# Side-chain replacements in a minibinder against a putative bacterial thioesterase

The binder covers a surface of a putative bacterial thioesterase where helices, strands and loops meet. Leucine, proline and tyrosine side chains lie there among charged and polar groups. The binder, a 93-residue miniprotein, faces this surface mainly with its second and third helices.

Target sequence: MITRTSFPVRYSEIDKMGIVHHSNYPKWFEIGRRDYMNKAGIPNLSVYSQGFYLPLCELECKFKSPAKYGDEIVVITALTFVSCVRVRFEYKLLNNRTEKLIAVGNTVHAWTDKNIKPLNIEKAAPRIYTSFKALVETGGINEDKDTMYIHKQ

Starting binder sequence: HKTLEEIKDEAIEKLTKVAIKKFKELEKELEGIDDEEEFEDEARLRFGLMMAKEIKDFLEEEFDEDEDEDFIELFNFLGYHFIKKFDQLIKQR

A model of the two together, with the target as the first chain:
């Protein structure tokens, strides 16, 4: 399953030169991930209300080209790995009009209980686990050529 | 009535000191790991979970309801912030 989520660049996200601060890109990933979970029928609130958390453990973001005020952003989001202890999402940020690649990235999250203690989700909530497994986009969404250059932000 | 932005700024201010302390504790706890890559992988995981717990505890004091969408949004944002902080701290070693 792959989702597309679009939104305009907000005034609060730009520097004095009209360029989007790179610190906003992970926030844009989160917008895409939230929309992905909603469209998949497993909204974040429903997982959280069942007593399970998905704290962020790893984040990678590779910058390709700038975004600026007036741009409309598209986040392409996919769930690319699920295990009983981890999930991984991949992201692409595109300019909606020009389709120019702004950034690529991924996030890794750990399954925990309400006390942020690691757990096995397959044992604790097998229906949540099965729902996540069914959504996995095998092979990911980022081309190796476009992501050979890995950066932390 | 604090704004979401005020809660975020307070969390960063308070928890940055906690993050530095937790990182130093992890360096000491993991000093037996000679392989730098193995050390970083273990430290990143433990730091991420430690900071997720600290973030959750902080936000529970600011919100009356644990399942508020604003709570979840801040939890995720602050998680991102402190994973970036870990990357800065590991580079400064």
């Amino acid at each position: 399953m792959i989702t597309r989520t679009s939104f305009p660049v907000r005034y609060s996200e730009i520097d004095k030169m009209g360029i989007v601060h790179h610190s906003n890109y992970p926030k844009w990933f989160e917008i895409g991930r939230r929309d992905y979970m909603n469209k998949a029928g497993i909204p974040n609130l429903s997982v959280y209300s069942q007593g399970f958390y998905l704290p962020l453990c790893e984040l990678e973001c590779k910058f390709k080209s700038p975004a600026k005020y007036g741009d409309e952003i598209v986040v392409i989001t996919a769930l690319t790995f699920v295990s009983c202890v981890r999930v991984r999402f991949e992201y692409k940020l595109l300019n909606n009009r020009t389709e120019k690649l702004i950034a690529v990235g991924n996030t890794v999250h750990a399954w925990t209980d309400k006390n942020i203690k690691p757990l096995n989700i397959e044992k604790a909530a097998p229906r949540i686990y099965t729902s996540f497994k069914a959504l996995v986009e095998t092979g990911g969404i980022n081309e190796d050529k476009d992501t050979m250059y890995i950066h932390k932000q | 009535h604090k704004t979401l932005e005020e809660i975020k700024d307070e969390a960063i201010e308070k928890l940055t000191k906690v993050a530095i302390k937790k990182f130093k504790e992890l360096e000491k706890e993991l000093e037996g790991i000679d392989d730098e890559e193995e050390f970083e992988d273990e430290a990143r995981l433990r730091f991420g979970l430690m900071m997720a717990k600290e973030i959750k505890d902080f936000l529970e004091e600011e919100f009356d309801e644990d399942e508020d969408e604003d709570f979840i949004e801040l939890f995720n944002f602050l998680g991102y912030h402190f994973i970036k902080k870990f990357d800065q701290l590991i580079k400064q070693r």

Every structure and effect reported here rests on computational prediction, not measurement. Each variant is made from, and ranked against, the best design so far, called the parent.

## 1. F to I at position 75

Binder F75, in helix 3, lies against target Y53, P55 and I116. Against the parent, the isoleucine variant likely loses on predicted binding. It cannot be placed reliably on the target, perhaps because isoleucine fails to span the three residues that the ring reaches. F75 stays.

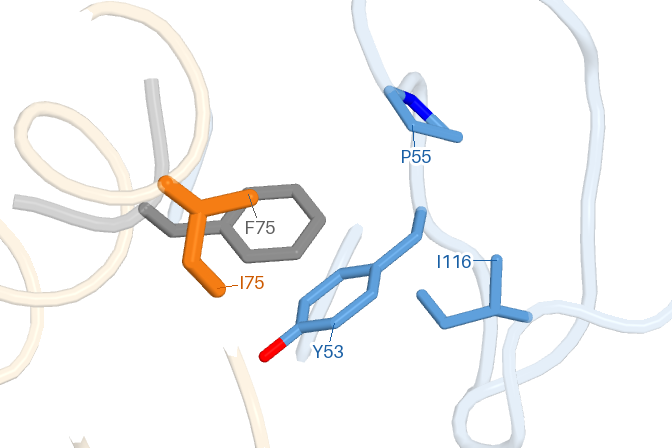
F to I at position 75, with the old side chain in gray, the new one in orange and target Y53, P55 and I116 in blue. Only one of the repeated predictions is pictured each time, with dashes for its possible hydrogen bonds; the text counts only contacts that most of the models share.

## 2. L to D at position 45 and L to K at position 49

In helix 2, binder L45 touches target C57, and binder L49 touches target P118. The computed verdict on replacing both is a large loss, and the leucines remain. No dependable bound structure emerges. Burying charges at nonpolar contacts is a plausible cost, though the share of each replacement is unknown.

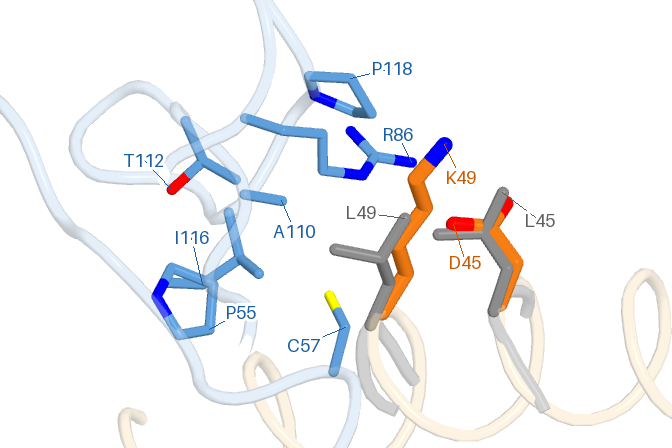
L to D at position 45 and L to K at position 49, overlaid on the parent's pose near target C57, R86 and P118.

## 3. I to N at position 72

Binder I72, in helix 3, rests on target L45 and Y48. The change to asparagine is predicted to hurt binding severely and is dropped. Its contacts are uncertain, but a polar amide probably covers these two hydrophobic side chains poorly.

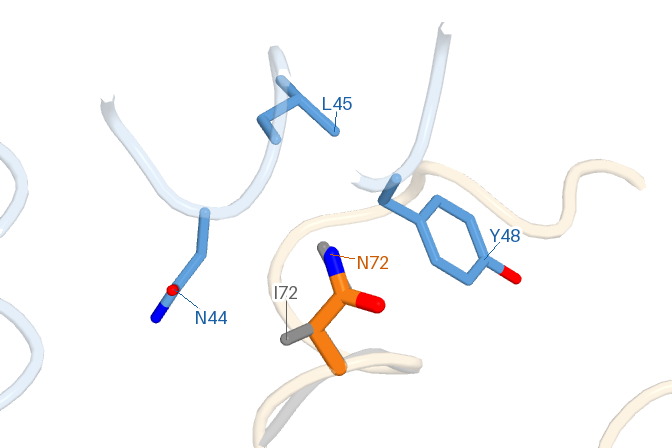
I to N at position 72, overlaid on the parent's pose beside target N44, L45 and Y48.

## 4. L to Y at position 49

Binder L49, which meets P118 in a target loop, is now replaced alone. With tyrosine, the binder's modelled hold loosens sharply, so leucine is retained. The variant has no convincing placement, and its long, rigid side chain may not fit against the loop.

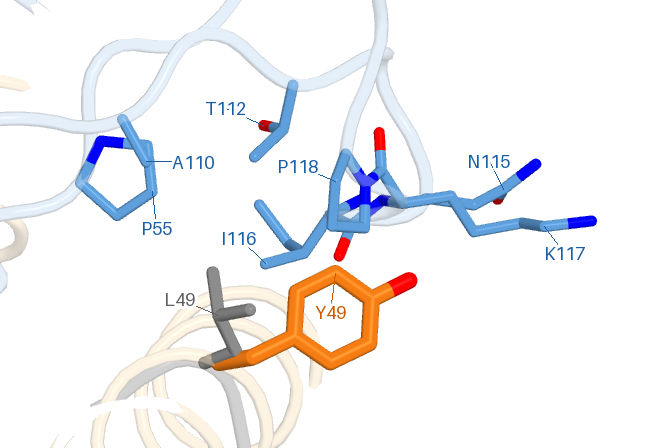
L to Y at position 49, superimposed on the parent's pose with target P55, I116 and P118.

## 5. N to D at position 76

Binder N76, in helix 3, sits against target E30. Compared with the parent, aspartate likely loses heavily on predicted binding and is not kept. The bound arrangement is unresolved. Because the two side chains are nearly the same size, repulsion between the new carboxylate and target E30 is a reasonable explanation.

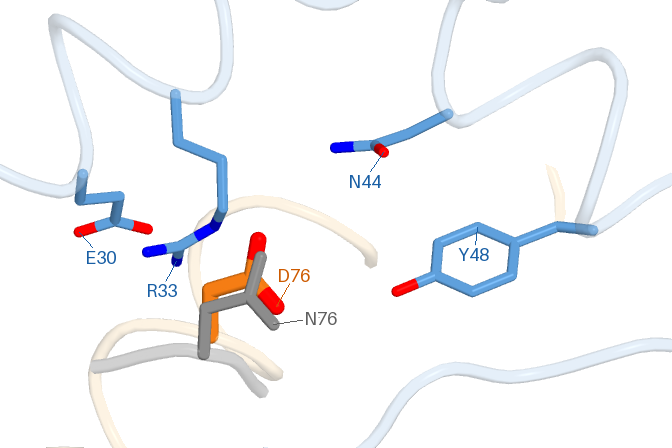
N to D at position 76, with target E30, R33, N44 and Y48.

## 6. L to H at position 49

Histidine takes the place of binder L49 next to target P118. The predicted result is a large loss, leaving the parent unchanged. No new contacts can be assigned with confidence. Together with the tyrosine result, this suggests that the site prefers an aliphatic side chain to a ring bearing polar atoms.

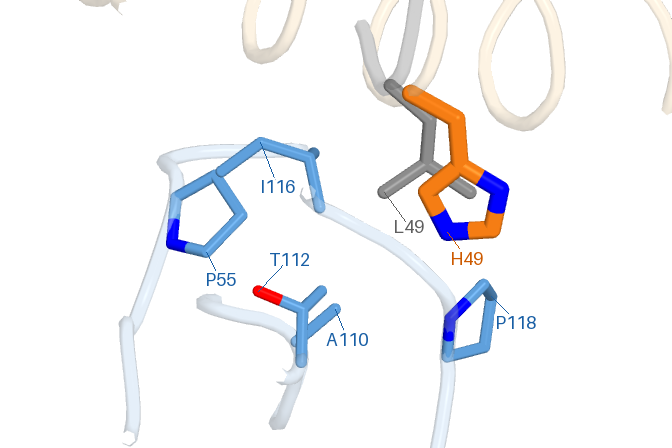
L to H at position 49, overlaid on the parent's pose among target P55, A110, T112, I116 and P118.

## 7. Y to I at position 80

Binder Y80, in helix 3, contacts target P26 and L59. The change to isoleucine helps predicted binding, and this variant becomes the parent.

I80 keeps target P26 and trades L59 for L56. Elsewhere, binder F77 now meets target K27, and binder K84 forms a hydrogen bond to the backbone of target S23. The smaller side chain may let this stretch of helix settle closer to the target.

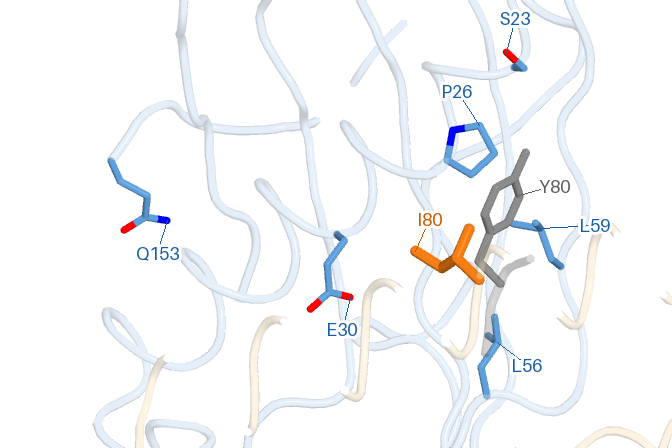
Y to I at position 80, with target S23, P26, L56 and L59.

## 8. A to I at position 52 and E to W at position 69

Binder A52, in helix 2, touches target P55, while binder E69, in helix 3, forms a salt bridge with target R34. With both replacements, the computed hold weakens greatly, and neither is carried forward. The complex is too uncertain to interpret. Crowding at target P55, removal of the charge pair, or both could be responsible.

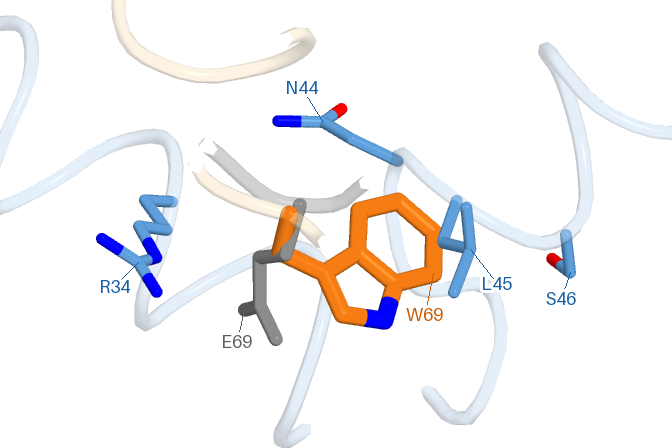
E to W at position 69, superimposed on the parent's pose near target R34, N44 and L45.

## 9. F to W at position 71

Binder F71, in helix 3, leans on target Y53. Against the parent, tryptophan is expected to lose on binding by a wide margin, so F71 stays.

W71 reaches both Y48 and Y53 of the target. However, binder F75 loses contact with target I116, and binder N76 loses a hydrogen bond to target Y48. The larger ring appears to gain its contact by disturbing its neighbours.

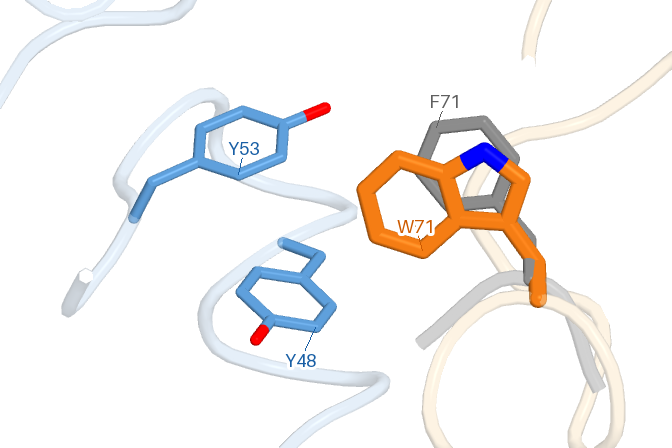
F to W at position 71, with target Y48 and Y53.

## 10. L to Q at position 49 and N to D at position 76

In the current parent, binder L49 only grazes target P55, A110, T112, I116 and P118, and binder N76 hydrogen-bonds to target E30 and Y48. The computed verdict is a large loss, and the pair is discarded. No trustworthy placement is found. Aspartate alone is already damaging in variant 5, so this result says little about glutamine itself.

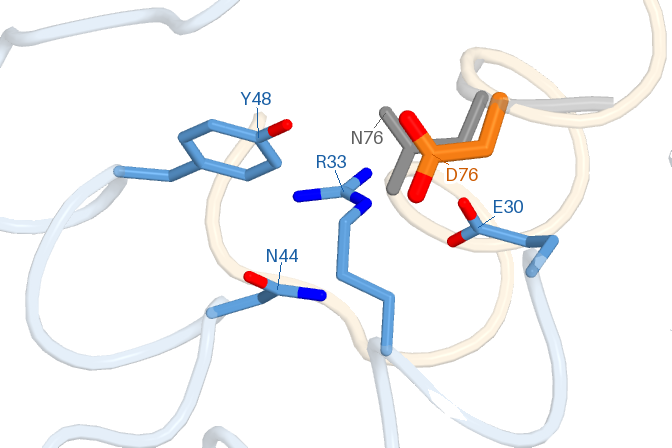
N to D at position 76, overlaid on the parent's pose with target E30, R33, N44 and Y48.

## 11. E to Y at position 67 and I to F at position 83

Binder E67, in a loop, touches target S49, and binder I83, in helix 3, touches target L56 and C57. The double change is about neutral for predicted binding, and the parent stands.

Y67 adds target Y48 and F83 adds target E58 and L59, while binder I80 loses target L56. Gains and costs may cancel, so touching more residues does not by itself improve a design.

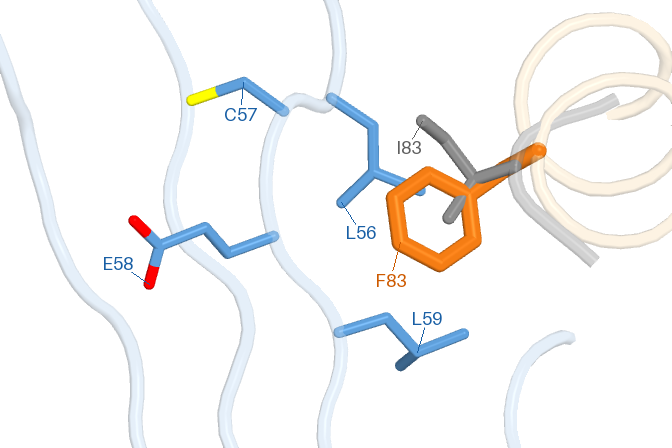
I to F at position 83, with target L56, C57, E58 and L59.

## 12. D to L at position 68

Binder D68, early in helix 3, makes only glancing contact with target L45. With leucine, the modelled hold tightens, and the variant becomes the parent.

L68 nestles against target L45 and S49. Binder F75 gains target Y48, although binder D66 gives up a hydrogen bond to target Y53. Leucine probably extends the hydrophobic cover over this target helix in a way that a carboxylate cannot.

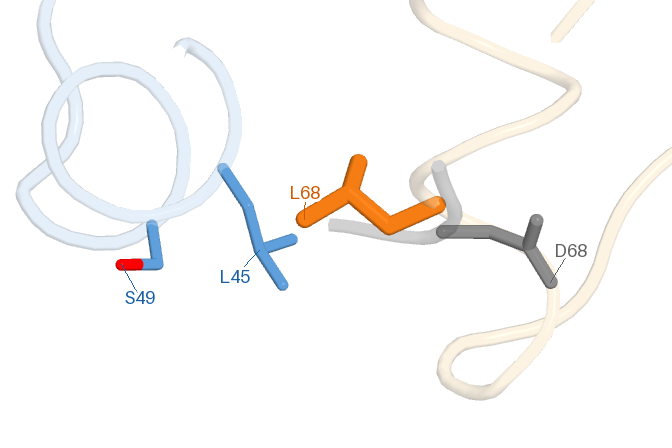
D to L at position 68, with target L45 and S49.

## 13. I to F at position 80

Binder I80 now contacts target P26, E30 and L56. Relative to the parent, phenylalanine likely loses on predicted binding, and I80 is kept.

F80 retains all three partners and adds target L59 and T107, so the contacts alone do not explain the loss. Both tyrosine and phenylalanine rank below isoleucine here, which points to ring bulk or shape more than to the tyrosine hydroxyl.

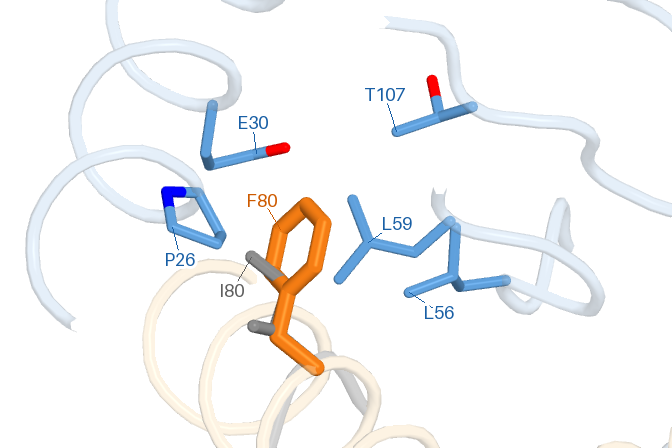
I to F at position 80, with target P26, E30, L56, L59 and T107.

## 14. G to S at position 48

Binder G48, in helix 2, lightly brushes target L56. The predicted verdict on serine is a gain, and it passes into the parent.

S48 lies against target C57. Binder L49 gains firmer contact with target P55 and I116, and binder I83 reaches target E58. A small side chain may fill a gap left by glycine, and may also steady the helix.

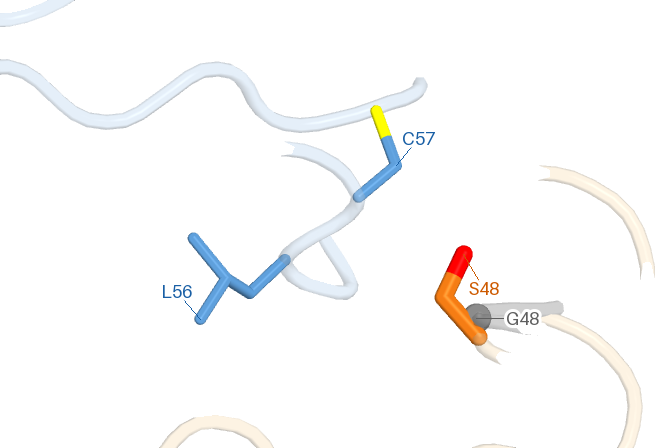
G to S at position 48, with target L56 and C57.

## 15. F to L at position 77 and D to K at position 87

In helix 3, binder F77 rests on target K27, while binder D87 has no consistent target partner. The combined change helps predicted binding, and both replacements are kept.

L77 still meets target K27, and K87 donates a hydrogen bond to the backbone of target L59. Binder I80 loses target E30. Lysine's reach to the strand may contribute, but neither replacement is tested alone.

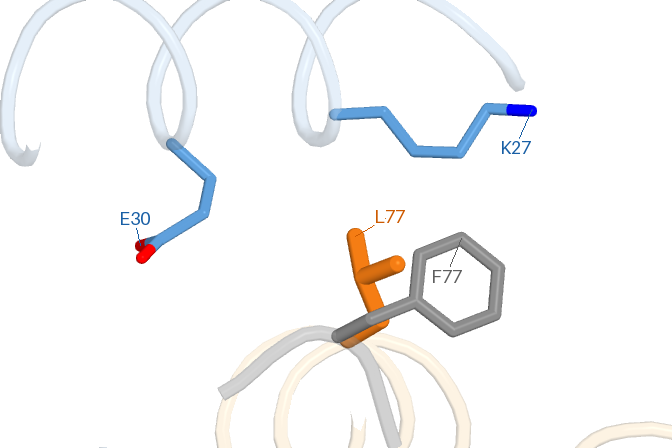
F to L at position 77, with target K27 and E30.

## The highest-ranked design

Variant 15 is the best overall and ranks far above the start in predicted binding, with a confidently modelled interface. It carries G to S at position 48, D to L at position 68, F to L at position 77, Y to I at position 80 and D to K at position 87.

Final binder sequence: HKTLEEIKDEAIEKLTKVAIKKFKELEKELEGIDDEEEFEDEARLRFSLMMAKEIKDFLEEEFDEDELEDFIELFNLLGIHFIKKFKQLIKQR

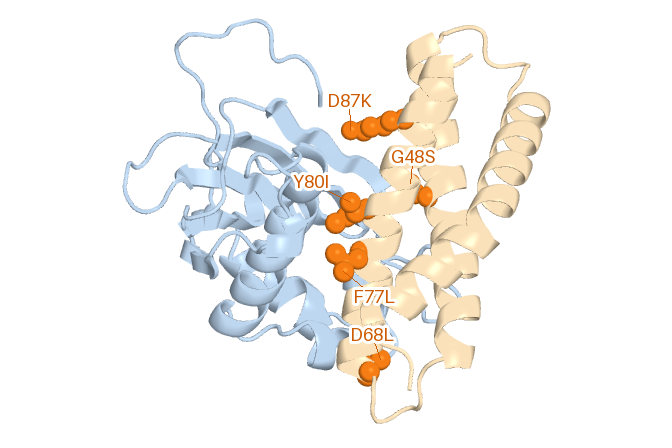
The final complex, with the target in pale blue, the binder in pale orange and the side chains that differ from the start as orange spheres.

## What this target wants from a binder

The predictions favor closely sized hydrophobic side chains on both binder helices. Binder L49, F71 and F75 cover the target loops bearing Y53, P55, I116 and P118. Binder L68 and I72 cover the target helix around L45 and Y48, while binder I80 and the small S48 fit beside target L56 and C57, respectively.

Among polar contacts, the predictions favor a neutral amide at binder position 76, facing target E30 and Y48. Binder K84 and K87 reach the target backbone, with K87 supported only in combination with L77.

They argue against tyrosine or histidine at binder position 49, tryptophan at 71, asparagine at 72, isoleucine at 75, aspartate at 76 and aromatic rings at 80. Charges at 45 and 49, and added bulk at 52 and 69, are disfavored as pairs.